Scientist: A target arginine lies among the binder's aspartates at this site on RNA 2',3'-cyclic phosphodiesterase from Thermodesulfobacteriota.

The target sequence is: MMRAFLGIDLPSELKKGLSELEKIKQPEGLKAKWVEEENFHLTLVFFGNVSADLLERLSKSVEKVLTNYPGFVLTIDKIGFFPEKGTPRVVWIGLKEPTGTLVKLVEDLHKAFKKFKLKLDQRFHPHITLFRVKELVNKTAFEEYFKNLSEIAQKLEGFRFPVKEVKFFESTLTPKGPIYKTLKEVSLGL

The starting minibinder, 63 residues long, is: MDEYERDVLDDARAYLDFKRANPGNHEAIDFLLYLISHDHGFSRDDMLDYVREYRRLKREGRR

Predicted complex (target, then binder):
Amino acid sequence: MMRAFLGIDLPSELKKGLSELEKIKQPEGLKAKWVEEENFHLTLVFFGNVSADLLERLSKSVEKVLTNYPGFVLTIDKIGFFPEKGTPRVVWIGLKEPTGTLVKLVEDLHKAFKKFKLKLDQRFHPHITLFRVKELVNKTAFEEYFKNLSEIAQKLEGFRFPVKEVKFFESTLTPKGPIYKTLKEVSLGL
Amino acid sequence: MDEYERDVLDDARAYLDFKRANPGNHEAIDFLLYLISHDHGFSRDDMLDYVREYRRLKREGRR
């Protein structure tokens, strides 16, 4: 059994830029768990625990879906956090894809996966997680920190990168957190 | 309990606290679950199993 998901990997320069946001001074009373540089990604579909046989069948279905999809471009958008009311828990950077290709691709993947009778989360809100909030004492200090973070993150806003493949990732849980390993790469069509 | 397991259980607590504070706001509750599950590489059901484990540990005073 392997814990697997389908995702879009990021260019190394973008991962580096995202990881450097951690250098911005955090306020007293914030405990944040940052995503490690190598782990930044966009997730398309979570499968959970799957057998090697099921993974191979999922891969062939992804290949079939992707033959109808040209490459497309993702653009980095603004950072955000959720929930806005109460204690913030997740801070992310957003993505734009105005042609609708990304959303349509995820919808078509879910249609193709119905035959496997998996319990998949159908909701799709494209984002790249930066960090999760483990403890926060002072929300006003967080809001000031987030403003500073947003100002620096503007250097990444508008960064464009092509998507020419999707990846199956294995998530291996370690005492320090997940390690993601590429199991397969599936190219988009031309 | 290792550092990663504590990390996941802390997010399970955060989910329950948010759900308790926002009864009936199913869309926001589900969106928080989506976000924290996404970060751990979990399905929705995997994350809900950790929520159940958190409740069990809390009842037993083992946190």

How is each mutant judged?

Colleague: Structures and outcomes alike come from computation, with no assay behind them. Each swap is made in the running best and compared with it, and only improvements carry forward.

Scientist: How would you describe the impact of D7N on binding?

Colleague: Negative, by prediction. In the binder's first helix, D7 forms salt bridges with the target's R132 and K134. Asparagine has a similar shape but no charge, and the mutant cannot be placed reliably on the target, which suggests the charge matters.

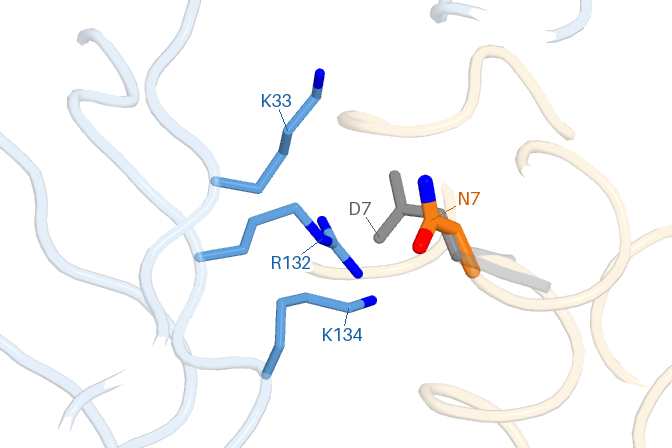
D7N near R132 and K134, with the old side chain gray, the new one orange and target residues blue. In every panel, a dashed line is a polar contact in that particular model; the text goes by what most predictions agree on, which may be fewer bonds.

Scientist: What outcome would you anticipate from D2T?

Colleague: A predicted improvement, so it joins the running best. Both residues touch the target's P175 from the binder's opening loop, so the contacts don't explain the gain.

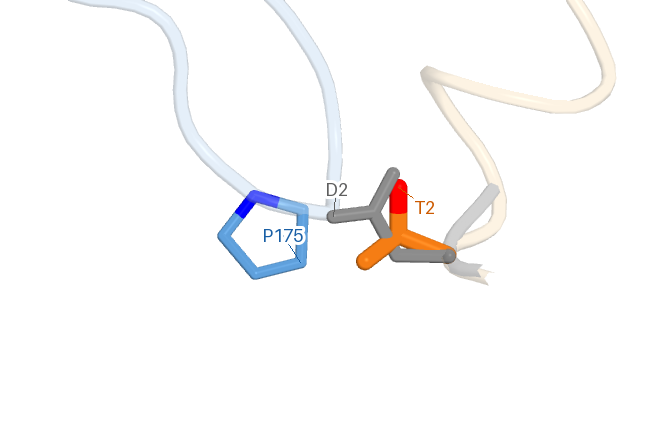
D2T beside the target's P175.

Scientist: Would Y4M make the binder better?

Colleague: Probably not; it is modelled as worse. In the first helix, Y4 lies against the target's L173 and the stretch from P175 to P178, with a backbone hydrogen bond to P175. Methionine keeps only L173, and the binder's T2 loses its contact too. A broad ring seems to suit this surface better than a flexible chain.

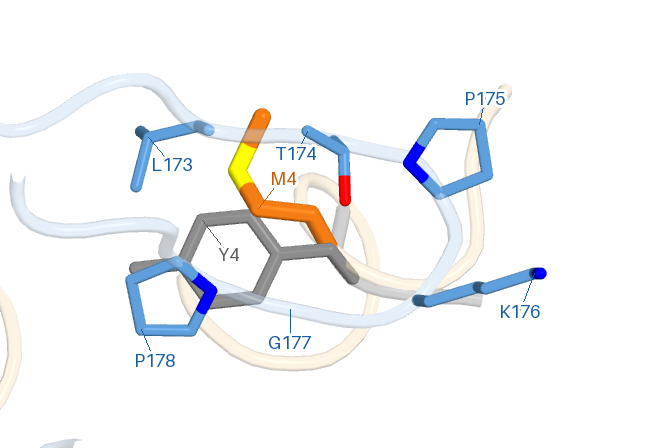
Y4M beside target residues L173 through P178.

Scientist: Does binding get worse or better with D39K?

Colleague: Far worse, the prediction says. In the second helix, D39 hydrogen-bonds to the target's T129 and rests against R132. With lysine, no dependable complex emerges, perhaps because a long, positive side chain is crowded and repelled beside that arginine.

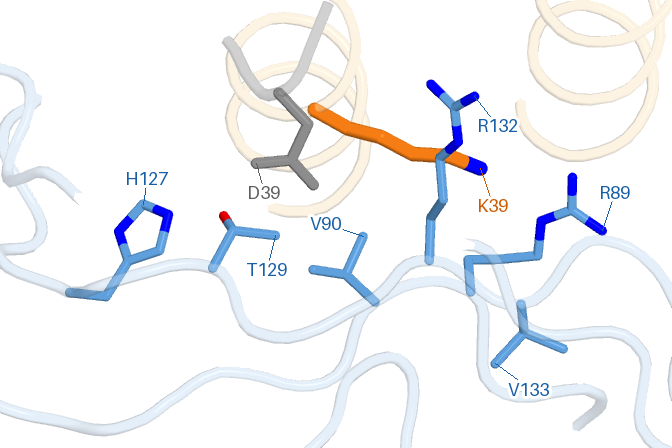
D39K near the target's H127, T129 and R132.

Scientist: I need a binder at least as good as the running best. Does F42E clear that bar?

Colleague: No, it is predicted to fall short. From the loop after the second helix, F42 touches the target's R3 and L173. Glutamate makes a salt bridge to R3 but gives up L173, while the binder's Y4 loses its packing against the target's P175. The new charge pair apparently cannot replace the nonpolar contact.

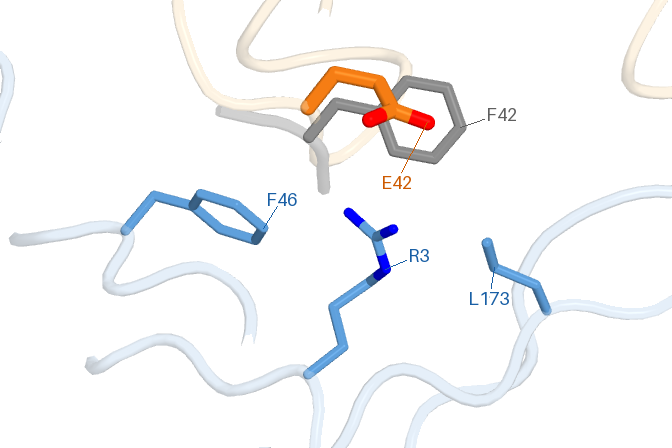
F42E near the target's R3, F46 and L173.

Scientist: If we introduce F18I, should we expect an improvement?

Colleague: No, expect a large decline. F18, in the first helix, rests on the target's P83, whereas the isoleucine mutant has no trustworthy placement. A flat ring may fit against proline in a way that a branched chain cannot.

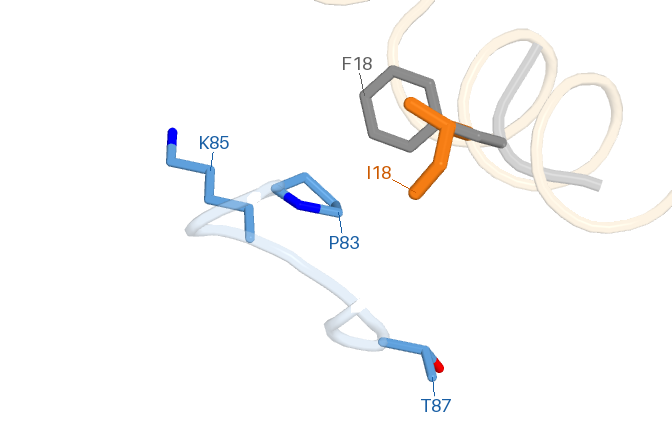
F18I near the target's P83, K85 and T87.

Scientist: What impact does F31M have on binding?

Colleague: A negligible one, as computed, so F31 stays. From the second helix, either side chain reaches the target's F82 and H125, which suggests a ring is optional here.

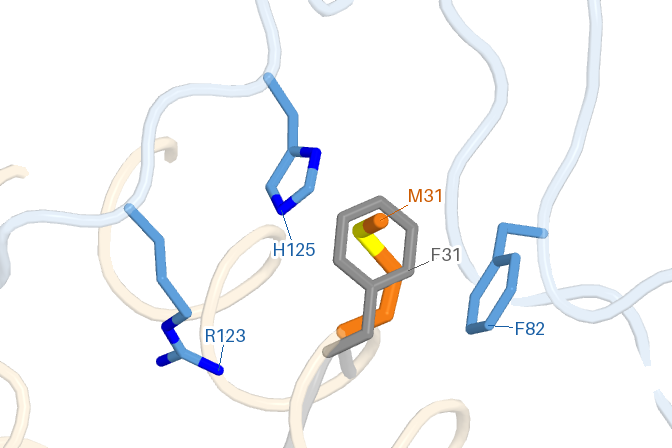
F31M near the target's F82, R123 and H125.

Scientist: What would you anticipate from D45M?

Colleague: Essentially no predicted change. In the third helix, D45 forms a salt bridge with the target's K119, while methionine finds no lasting partner. The binder's D39 also trades its hydrogen bond to the target's T129 for a salt bridge with R132. The K119 pairing may be dispensable, or its loss offset.

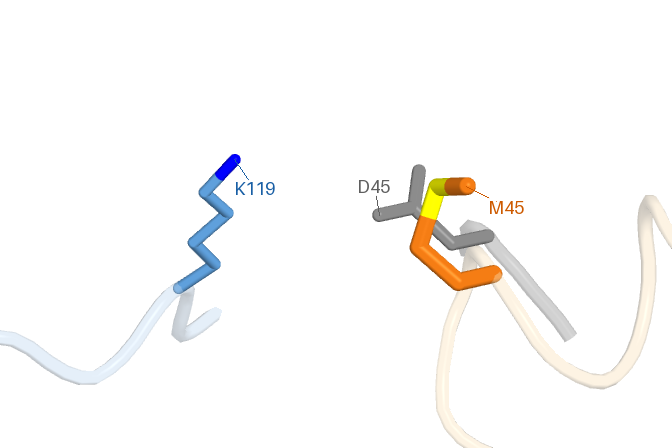
D45M near the target's K119.

Scientist: Would T2I improve the binder?

Colleague: Probably not; the prediction looks worse. T2 touches the target's P175, but with isoleucine the binder's position becomes uncertain. Since threonine also beats aspartate, this loop may prefer a small, polar, uncharged residue.

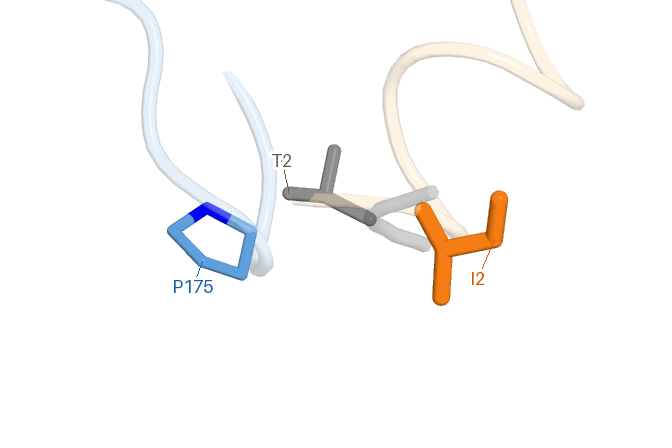
T2I beside the target's P175.

Scientist: Is binding worse or better with D39A?

Colleague: Far better, by prediction, and the swap carries forward. Alanine gives up the hydrogen bond to the target's T129 but still touches R132. The binder's L35, H38 and H40 gain contacts with the target's W92, F46 and R132, respectively. Meanwhile, the target's K134 loses a backbone hydrogen bond and a salt bridge, with binder residues D7 and D11, and the binder's S43 loses a contact. Given the lysine result, a small, neutral residue plausibly lets the second helix settle without burying a charge.

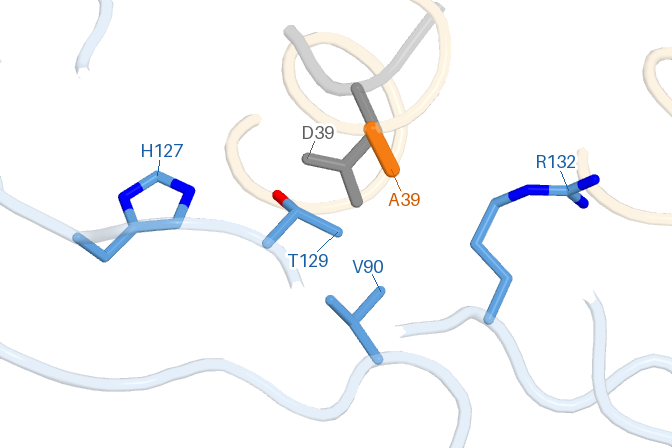
D39A near the target's V90, T129 and R132.

Scientist: Does L32Q at least match the running best?

Colleague: No, it is expected to fall short. L32, in the second helix, lies against the target's F82 and R89, and glutamine retains only F82. Its polar amide probably suits that ring and the arginine's hydrocarbon stem less well than leucine does.

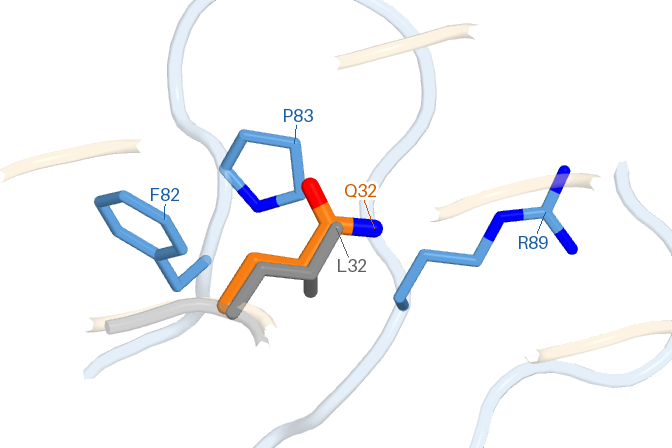
L32Q near the target's F82, P83 and R89.

Scientist: Should we expect F42I to improve the binder?

Colleague: Yes, improvement is expected, making this the running best. Unlike glutamate, isoleucine keeps the packing against both R3 and L173 of the target. The binder's E3 gains a salt bridge to the target's K134 and a backbone hydrogen bond to P175, and the binder's D7 settles against the target's R132. Binder residues D11 and H38 lose their respective links to the target's R132 and F46. The benefit may come from this wider adjustment.

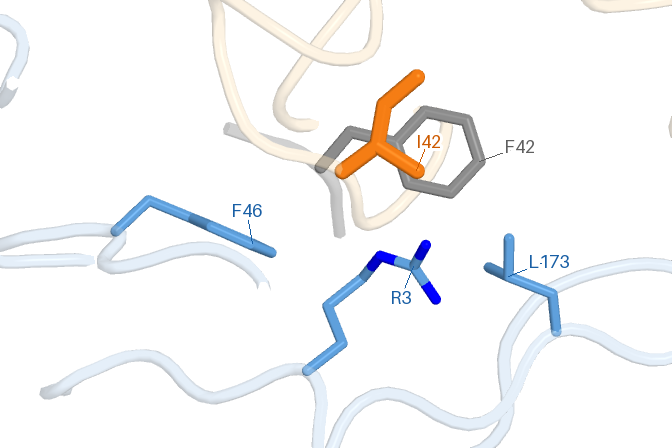
F42I near the target's R3, F46 and L173.

Scientist: How would you describe the effect of F31I?

Colleague: Negligible, as modelled, so phenylalanine remains. Isoleucine, like methionine, keeps the contacts with the target's F82 and H125. Among nearby shifts, the binder's E27 takes over from D30 in a salt bridge with the target's R123. Several nonpolar shapes appear to serve here.

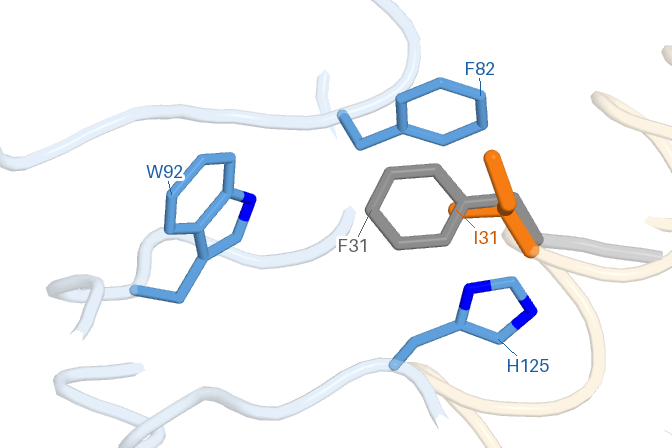
F31I near the target's F82, W92 and H125.

Scientist: What outcome do you anticipate for D11E?

Colleague: Essentially no change in predicted binding, so D11 stays. Either acid reaches from the first helix to form a salt bridge with the target's R89, so length seems unimportant. The binder's D10 also pairs with that arginine in the mutant, without evident benefit.

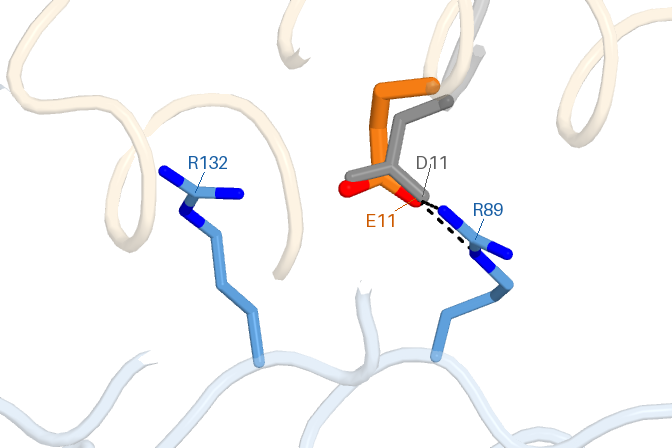
D11E near the target's R89 and R132.

Scientist: Would Y4W make the binder better?

Colleague: Probably not; the prediction looks unchanged, and Y4 stays. Tryptophan no longer packs against the target's P175 and P178, but keeps L173, G177 and the backbone hydrogen bond to P175. Methionine loses that bond, so an aromatic ring may help hold the backbone in place.

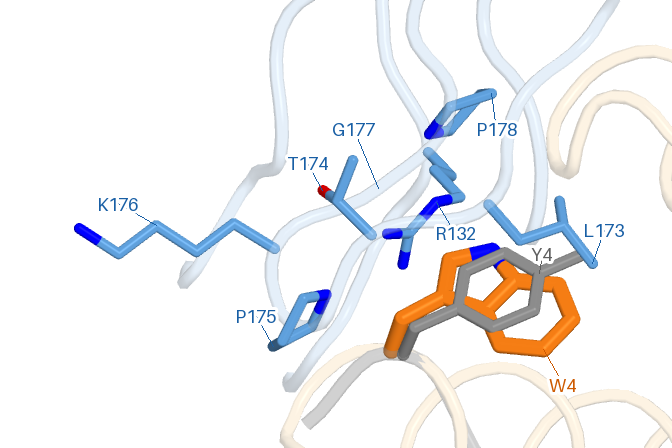
Y4W beside target residues L173 through P178.

Scientist: Does F18H make binding worse or better?

Colleague: Neither, by prediction, so F18 is retained. Both rings lie against the target's F82 and P83. Set beside the isoleucine result in an earlier running best, this suggests flatness matters more here than hydrophobicity.

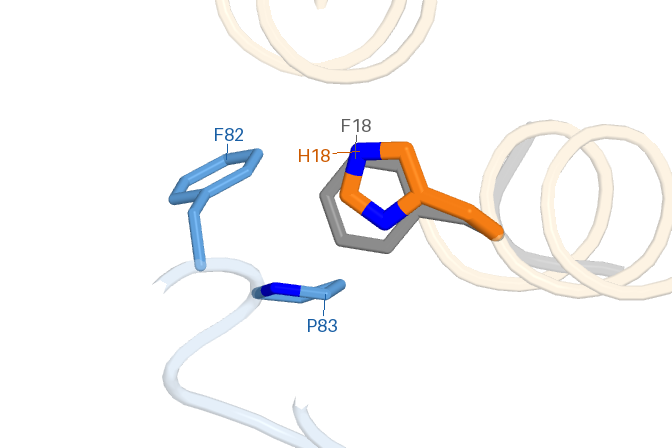
F18H beside the target's F82 and P83.

Scientist: Is R44E at least as good as the running best?

Colleague: Yes, it is predicted to match it, though not to replace it. Both residues touch the target's D121 from the third helix, and glutamate brings like charges together. The binder's Y34 gains a contact with that aspartate and H38 a hydrogen bond to it, possibly offsetting the repulsion and some packing lost elsewhere.

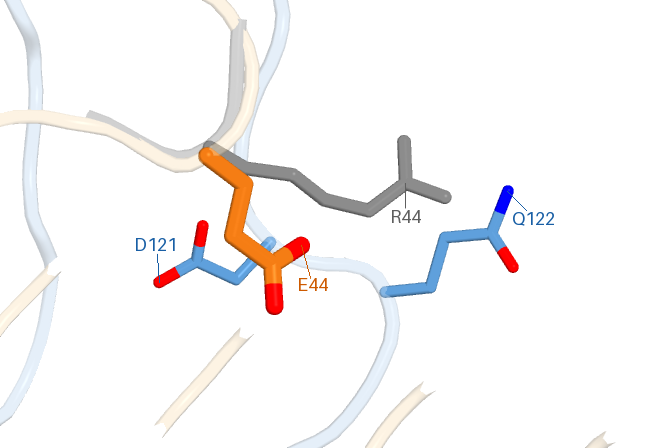
R44E near the target's D121 and Q122.

Scientist: Which design ranks best overall?

Colleague: The one carrying D2T, D39A and F42I. It has a confidently modelled interface and is predicted to bind far better than the start.

Its sequence is: MTEYERDVLDDARAYLDFKRANPGNHEAIDFLLYLISHAHGISRDDMLDYVREYRRLKREGRR

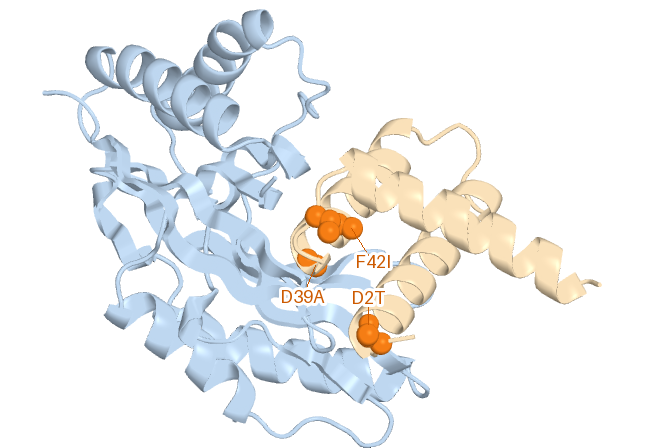
The whole final complex, with the target pale blue, the binder pale orange and side chains that differ from the start as orange spheres.

Scientist: What does this target want from a binder?

Colleague: The predictions favor a nonpolar face on the second helix, with acids nearby. Binder positions 31, 32 and 35 gather around the target's F82. Position 31 accepts several hydrophobic shapes, while 32 prefers leucine to glutamine. At binder position 39, beside the target's R132, alanine does much better than either charged residue. On the first helix, they favor aspartate at 7 for the target's R132 and K134, and either acid at 11 for its R89.

They also favor rings against the target's prolines: tyrosine or tryptophan at binder position 4, and phenylalanine or histidine at 18. In the binder's loops, threonine is preferred at 2, and isoleucine at 42 against the target's R3 and L173. Binder positions 44 and 45 look more tolerant.

Above all, the predictions argue against lysine at 39 and isoleucine at 18. They also discourage removing the charge at 7 or the ring at 4, and trading nonpolar contact at 42 for a salt bridge.